# An antibody Fv against the molybdopterin synthase sulfur carrier subunit

How does an antibody grip a surface where acidic side chains, a tryptophan and an arginine lie close together? Covering nonpolar atoms is usually favorable, but covering a charge strips away its water and calls for a partner in return. This largely helical site on the bacterial molybdopterin synthase sulfur carrier subunit poses both problems. All structures and binding effects described here are computed, and none is measured.

Target sequence: MGPAPTITIHVPGPLRTYCAGAAQLSISAHTVRAALEDLEWSQSALYRNVCDETGTLRRHLNVFVNADNVRDLDGIDTTLTPGDVLTILPAVSGG

Starting Fv: VH: QVQLVQSGAEVKKPGASVKVSCKASGYTFTSRIIHWVRQAPGQGLEWMGYIRPSSGTTKYNEKFRGKATMTSDTSASTAYMELSSLRSDDTAVYYCARDGEPGNFLGYWGQGTTVTVSS VL: DIVMTQSPSTLSASVGDRVTITCKASQDILKMLAWYQQKPGKAPKLLISDASKLQSGVPSRFSGSGSGTEFTLTISSLQPDDFATYFCQQDFTGPLTFGQGTKLEIK

Predicted structure:
């Protein structure tokens, strides 16, 4: 396995208070799961508002890798490549 | 019942290394992060880093990068921390700890391992 | 790194007293703060998480409050078992950082 790719996480306005106002975060991770696990340490408040206590993405949120919702891919096990953008967005309808 | 049981006290000479173990029980070892915290004599608590046993991923406090190496053996439900190139100011109690709730609030602690570095 | 500053460093009090220990963070950490109790020769014990959430088995005379940059731990009626060193710790962002400790001594 090569080095973890550097990716950008876009944080929606309502969640930015949980990461000191940052709109974007830079993380190195091979999968969406690994990126979320890094947030558990690096941005604990944000992580708790994105994932539940079991580590599952909260139902009212979607995570996209570029233009694709991870729910249409391999979920949080979706593989990342350098320069990928993870976007966290509120779901329009409850999950 | 969650328990973290650490290896016994160590007395070492400067320049040596030491490997402290932390055996976990009462939960699925790979489901939670193991943190390491040090406390020098009469001093406060210092977070050293963690290991995620499921992946082997580690994060280090920059102060301890190159000094500490954290590993785990999932088949033995045991986390390890090795300190290299020991100096007298590495004398401390070293704790392993696990979170008890969401977040990194350390609800479960090992009993501590005293490492004494003296000539 | 977020610096956690406790006051006072040492507090002398008598059984039955109400005591308050203060923890100040160098930046806004919301409510991402824990309080620990440590007795000599023992590992720290988590008392309170998320500024005010009392942990199971911790006596109700312990309470925590605050948000943002200032937090307090209050012991409403001090008991002999409460003489110890107390630490705050933030979990807003890594690395985790602790206050320098407050030693609570018998007067």
């Amino acid at each position: 396995m090569g080095p973890a790719p550097t990716i950008t996480i876009h944080v929606p306005g309502p969640l930015r208070t949980y990461c000191a106002g940052a709109a974007q975060l830079s993380i190195s991770a091979h999968t969406v799961r690994a990126a979320l696990e890094d947030l558990e340490w690096s941005q604990s408040a944000l992580y708790r508002n994105v994932c539940d206590e079991t580590g599952t993405l909260r139902r009212h949120l979607n995570v996209f890798v570029n233009a694709d919702n991870v729910r249409d891919l391999d979920g949080i096990d979706t593989t990342l490549t350098p320069g990928d953008v993870l976007t966290i967005l509120p779901a329009v309808s409850g999950g | 019942q969650v328990q973290l049981v650490q290896s016994g006290a160590e007395v070492k000479k400067p320049g040596a290394s030491v490997k402290v173990s932390c055996k976990a029980s009462g939960y699925t070892f790979t489901s939670r992060i193991i943190h390491w915290v040090r406390q020098a004599p009469g001093q406060g608590l210092e977070w050293m880093g963690y290991i995620r046993p499921s992946s082997g991923t580690t994060k280090y406090n920059e102060k301890f990068r190159g000094k500490a190496t954290m590993t785990s053996d999932t088949s033995a439900s045991t986390a390890y921390m090795e300190l290299s190139s020991l100096r007298s100011d590495d004398t401390a109690v070293y704790y392993c700890a696990r979170d008890g709730e969401p977040g990194n609030f350390l609800g479960y602690w090992g009993q501590g391992t005293t490492v004494t570095v003296s000539s | 790194d977020i610096v956690m500053t406790q006051s006072p460093s040492t507090l002398s009090a008598s059984v039955g007293d109400r005591v308050t220990i203060t923890c100040k963070a160098s930046q806004d950490i919301l409510k991402m703060l824990a309080w620990y109790q440590q007795k000599p020769g023992k590992a720290p014990k988590l008392l309170i998480s998320d500024a005010s959430k009392l942990q199971s088995g911790v006596p109700s005379r312990f309470s925590g409050s605050g948000s943002g940059t200032e937090f307090t731990l209050t012991i409403s009626s001090l008991q002999p078992d409460d003489f110890a060193t107390y630490f705050c710790q933030q979990d807003f962002t890594g690395p985790l950082t602790f206050g320098q400790g407050t030693k609570l001594e018998i007067k």

H: and L: mark the binder's heavy and light chains, and unprefixed residues belong to the target. Numbering runs sequentially along each chain. Each mutant is built on and compared with the template, the best design so far.

## The heavy-chain loops and CDR-L1

Does H:G103Q make this Fv a better binder?

Result: No, it is predicted to be a worse one. This CDR-H3 glycine only grazes S44 and R48, whereas glutamine packs against Y47 and E53 and hydrogen-bonds to the D52 backbone. H:P102 also settles onto R48. However, H:E101 approaches the like-charged E53, H:R52 loses its bond to the E37 backbone, and light-chain packing on S44 and C19 disappears. These costs probably outweigh the gains.

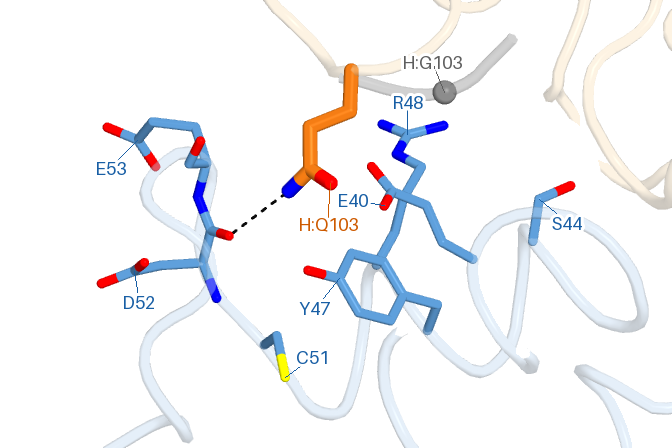
H:G103Q near Y47, D52 and E53, with the old residue gray, the new one orange and target residues blue. Only one of the repeated predictions is pictured each time, with dashes for its possible hydrogen bonds; a bond that most other predictions lack is treated as absent in the text.

What, in brief, is the binding consequence of H:P102E?

Result: A steep predicted decline. The CDR-H3 proline lightly touches R48 and E53, and the mutant has no reliable bound structure. Glutamate may loosen the loop or repel E53.

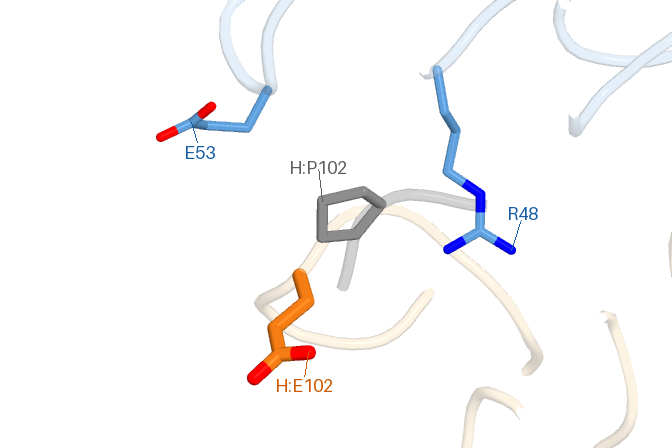
H:P102E overlaid on the template's pose, beside R48 and E53.

Does H:Y50D damage the interface?

Result: Yes, predicted binding suffers badly. This CDR-H2 tyrosine rests against W41. The mutant cannot be placed with confidence, plausibly because a short, charged side chain makes a poor cover for tryptophan.

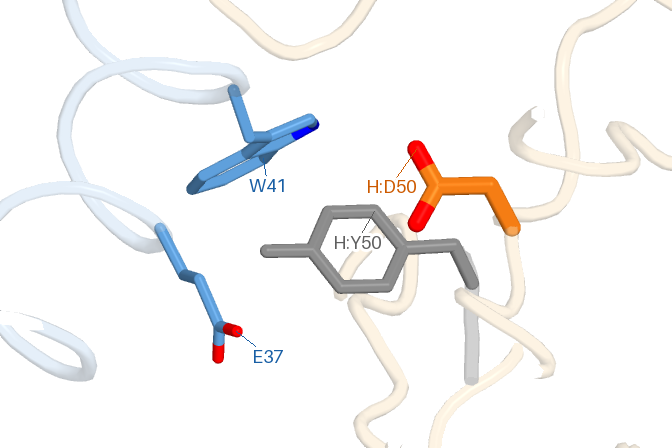
H:Y50D with target residues E37 and W41.

How does L:M32D affect binding strength?

Result: Computed strength decreases sharply. The CDR-L1 methionine lies across S44, A45 and R48. Aspartate could attract R48 but probably cannot replace that packing, and no dependable pose emerges.

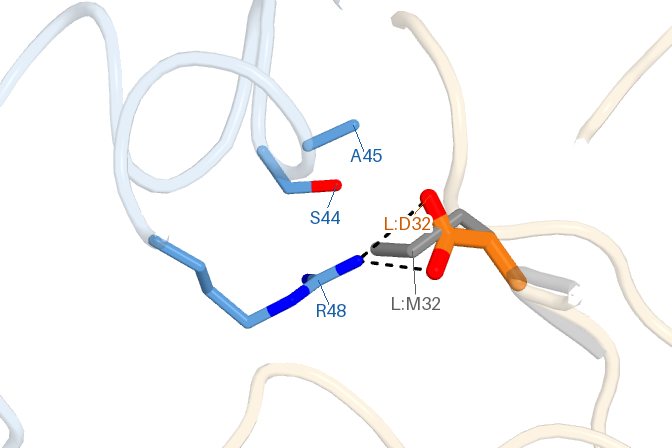
L:M32D with S44, A45 and R48.

Which binds more tightly, H:Y50K or the template?

Result: The template, by a wide predicted margin. Lysine's placement is unresolved. With either charge faring poorly here, tyrosine's aromatic contact with W41 seems to be what matters.

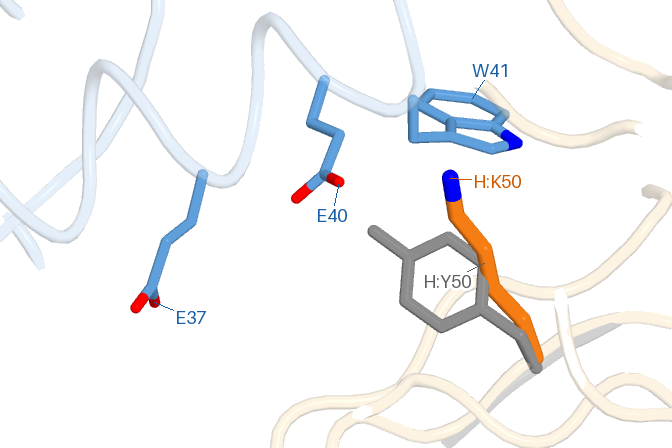
H:Y50K overlaid on the template's pose, near E37, E40 and W41.

Does H:R52H/H:F105Y make a better binder?

Result: No, a far worse one is predicted, with no trustworthy pose. H:R52 in CDR-H2 forms salt bridges with E37 and E40, while H:F105 in CDR-H3 merely brushes R48. A shorter, mostly neutral histidine is unlikely to keep those bridges, although neither mutation is tested alone.

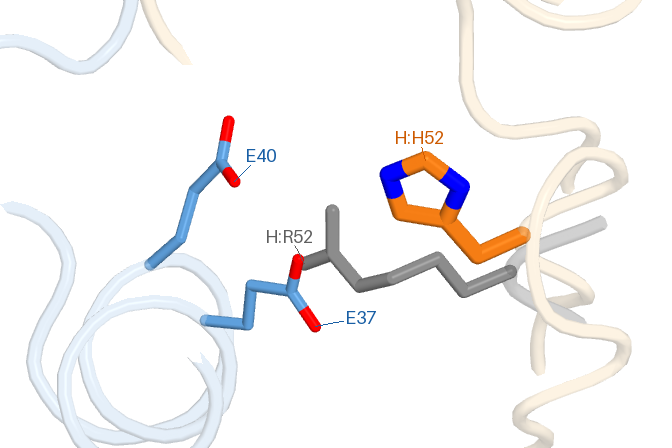
H:R52H with E37 and E40.

What is the binding consequence of H:K59Y?

Result: A large computed decline. This CDR-H2 lysine pairs with D38 and leans on W41. The mutant's contacts are uncertain, but tyrosine lacks the charge for that salt bridge, a likely cost.

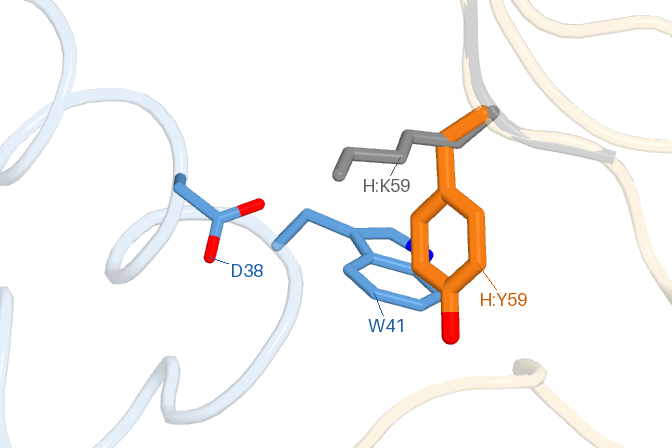
H:K59Y overlaid on the template's pose, beside D38 and W41.

Does H:N104Y/L:M32E harm the interface?

Result: Yes, binding is expected to suffer greatly. In the template, H:N104 in CDR-H3 hydrogen-bonds to the E40 backbone, and L:M32 covers S44, A45 and R48. No convincing complex emerges, and the added bulk, the added charge or both could be responsible.

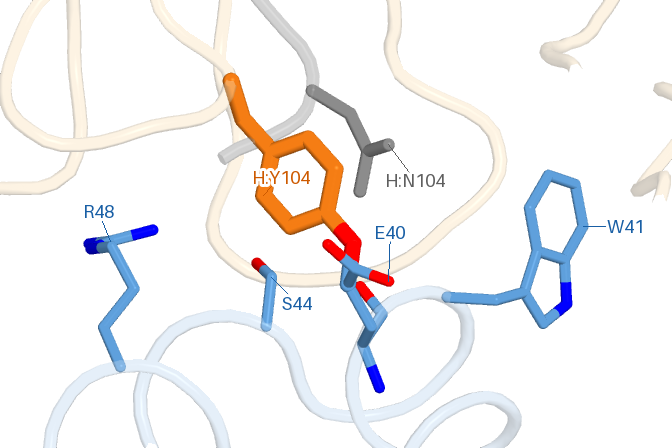
H:N104Y among E40, W41, S44 and R48.

## CDR-L3 and the residues facing R48

What impact does L:D50E/L:F92Y have on binding strength?

Result: Predicted strength falls steeply. L:D50 in CDR-L2 forms a salt bridge with R48. L:F92 in CDR-L3 nestles against Y18, C19, A20 and A45, and its backbone bonds to that of S44. A longer acid or an extra hydroxyl might upset these fits, but the pose is too uncertain to say.

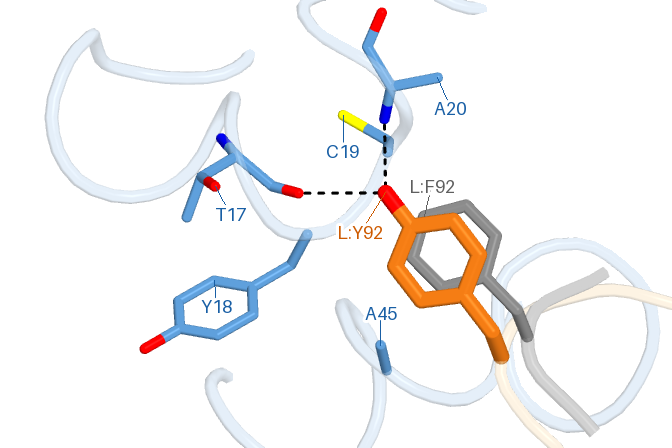
L:F92Y with Y18, C19, A20 and A45.

Which holds the target more tightly, L:M32P/L:F92Y or the template?

Result: The template is predicted to, by far, and the mutant has no settled pose. Proline restricts the backbone and lacks methionine's reach toward R48, while tyrosine adds polarity near C19 and A20. Their effects cannot be separated.

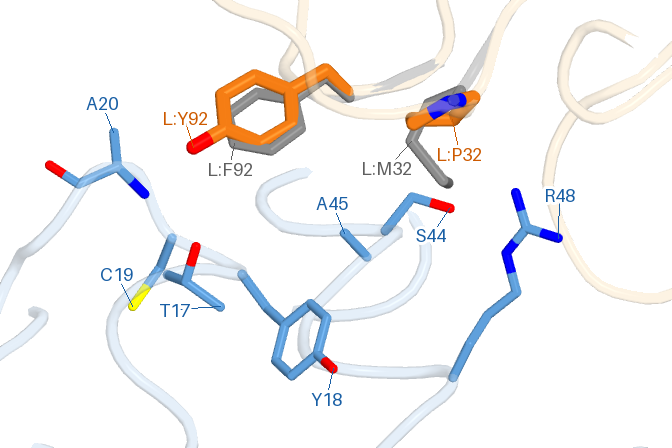
L:M32P/L:F92Y overlaid on the template's pose, near Y18, C19, A45 and R48.

Does H:P102Q improve the binder?

Result: No, it is modelled as much worse, with no reliable placement. Proline's faint contacts with R48 and E53 do not explain this. Since neutral glutamine fares poorly just as glutamate does, proline's hold on loop shape is a likelier reason than charge.

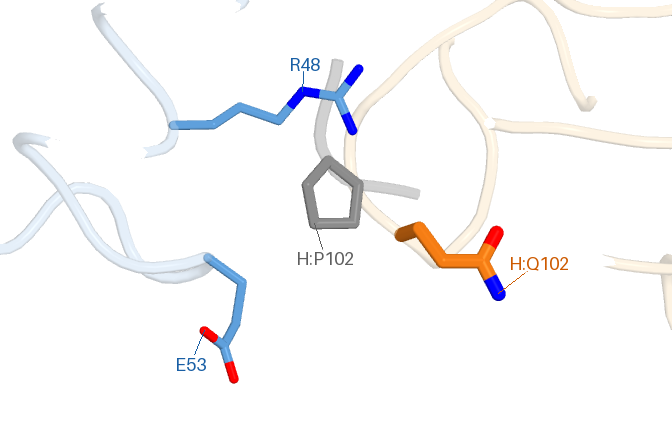
H:P102Q overlaid on the template's pose, beside R48 and E53.

What does L:F92L mean for binding?

Result: A predicted decline. Leucine only skims Y18, Q43, S44 and A45, giving up phenylalanine's packing and the backbone bond to S44. The H:R52 salt bridge with E37 also goes. Being nonpolar seems insufficient without the ring's size and shape.

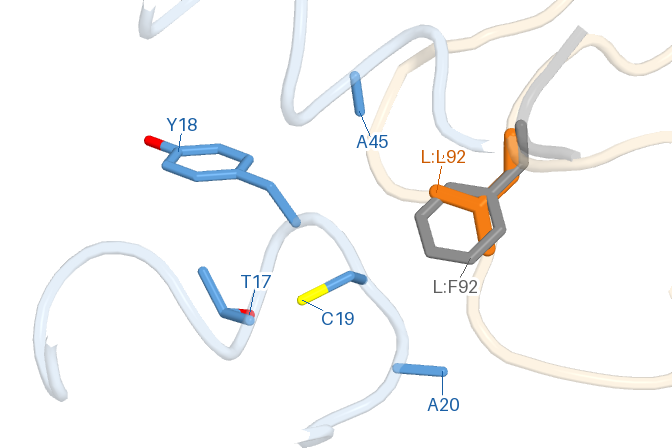
L:F92L with Y18, C19, A20 and A45.

## CDR-H1 and the light-chain loops

Does H:I33M/L:T93Q damage the interface?

Result: No, it is predicted to benefit binding, and this mutant becomes the template. In CDR-H1, isoleucine makes no lasting contact, whereas methionine reaches E40. In CDR-L3, threonine's bond to the S42 backbone gives way to glutamine packing against and hydrogen-bonding with Q43. Longer reach may help at either position, but the credit belongs to the pair.

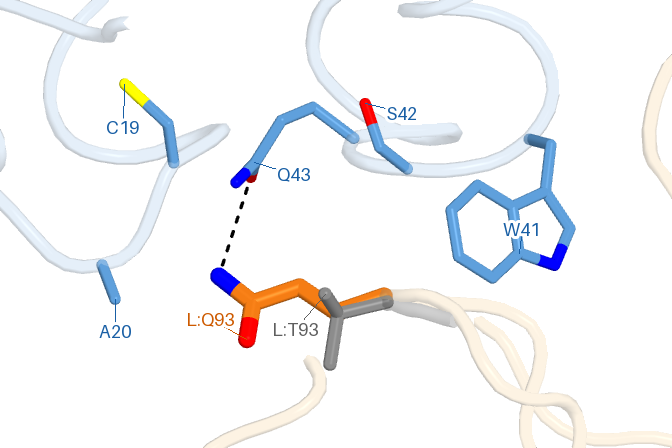
L:T93Q with W41, S42 and Q43.

How does L:Q93I change binding strength?

Result: Computed strength drops greatly. Isoleucine cannot make glutamine's hydrogen bond and sits only loosely by A20, S42 and Q43. L:F92 also loses its packing on C19, and L:G94 its backbone bond to S42, suggesting that the branched side chain unsettles the loop.

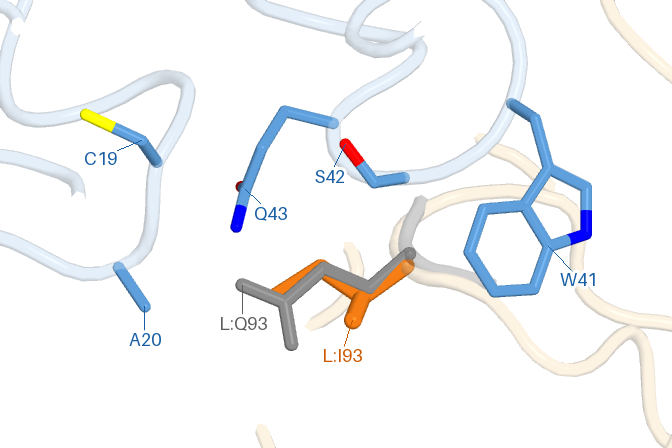
L:Q93I with A20, S42 and Q43.

Which binds more tightly, L:M32E or the template?

Result: The template does, by prediction. Glutamate retains packing on A45 and forms a salt bridge with R48, but L:D50 loses its own bridge to that arginine. The mutant apparently trades one ion pair for another while sacrificing methionine's packing on S44 and R48.

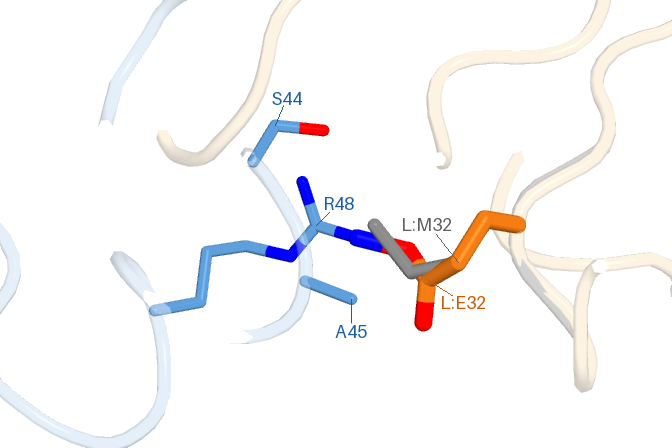
L:M32E with S44, A45 and R48.

Does L:G94W make a better binder?

Result: No, a far worse one is expected. This CDR-L3 glycine bonds backbone to backbone with W41 and S42. The mutant finds no credible pose, probably because so close an approach leaves no room for tryptophan.

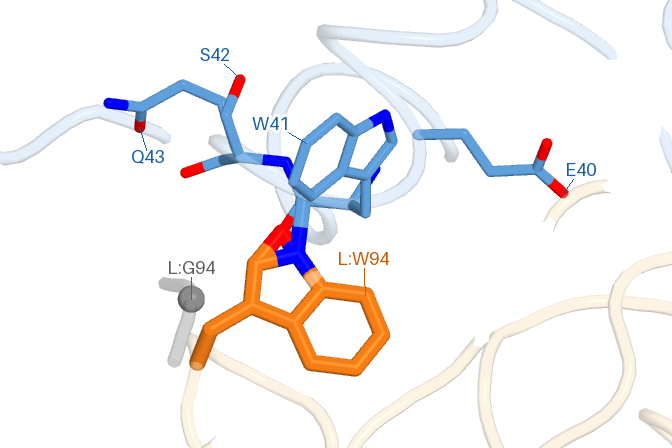
L:G94W with E40, W41, S42 and Q43.

## The heavy chain opposite E53 and W41

What is the binding consequence of H:E101R?

Result: A predicted improvement, carried into the template. The CDR-H3 glutamate has no persistent target contact, and arginine only just reaches E53. Direct contact explains little, but reversing a negative charge near an acidic patch plausibly turns repulsion into attraction.

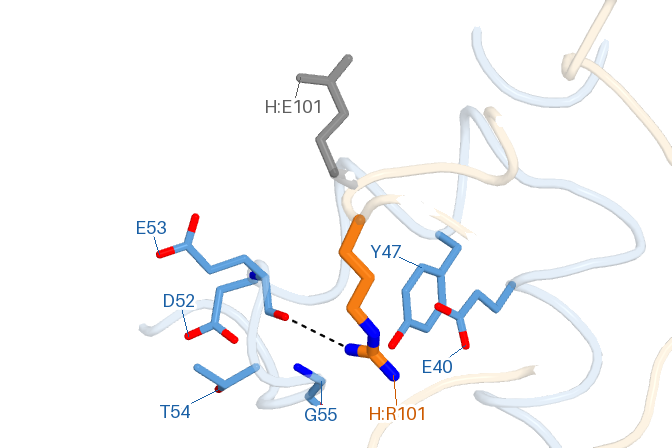
H:E101R near D52, E53 and T54.

Does H:Y50F harm the interface?

Result: No, predicted binding benefits, and the mutation is kept. Both rings lie against W41, so the contacts do not explain the gain. Phenylalanine preserves the aromatic surface that aspartate and lysine lack, and may avoid the cost of burying a hydroxyl.

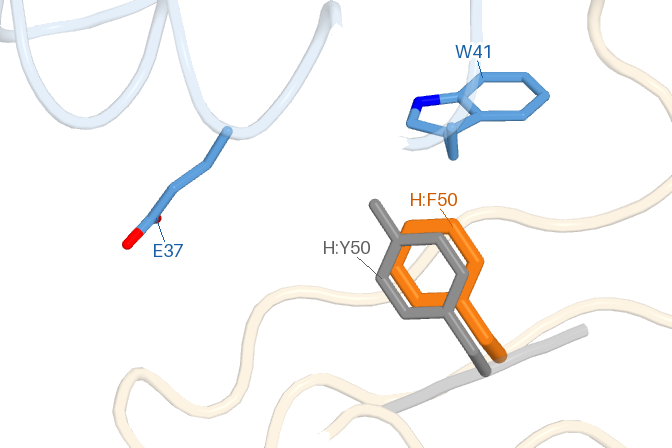
H:Y50F with E37 and W41.

## The whole interface

The best design carries H:I33M/H:Y50F/H:E101R/L:T93Q. It is predicted to bind far better than the start, and its interface is modelled with confidence.

Final Fv: VH: QVQLVQSGAEVKKPGASVKVSCKASGYTFTSRMIHWVRQAPGQGLEWMGFIRPSSGTTKYNEKFRGKATMTSDTSASTAYMELSSLRSDDTAVYYCARDGRPGNFLGYWGQGTTVTVSS VL: DIVMTQSPSTLSASVGDRVTITCKASQDILKMLAWYQQKPGKAPKLLISDASKLQSGVPSRFSGSGSGTEFTLTISSLQPDDFATYFCQQDFQGPLTFGQGTKLEIK

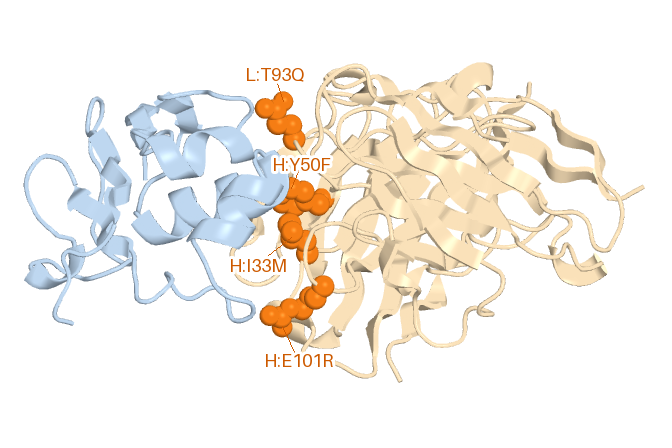
The final complex, with the target pale blue, the binder pale orange and side chains that differ from the start as orange spheres.

What does this target want from a binder? The predictions favor nonpolar cover for W41, supplied by the rings of H:W47 and H:F50 and the aliphatic stem of H:K59. They favor positive charge facing the acids: H:R52 with E37 and E40, H:R32 with E40, H:K59 with D38, and H:R101, which bonds to the E53 backbone in the final model. H:M33 and H:N104 add packing and a hydrogen bond at E40.

On the light chain, they favor phenylalanine at L:92 against Y18, C19, A20 and A45, a long polar side chain at L:93 for Q43, and glycine at L:94 for close backbone pairing. Flexible, uncharged L:M32 covers the helix, while L:D50 pairs with R48 and L:D91 bonds to S44.

The predictions disfavor charge at H:50, acids at L:32, bulk in place of H:G103 or L:G94, and giving up H:P102 or the charge of H:K59. A new contact is worth having only if it outweighs those it displaces.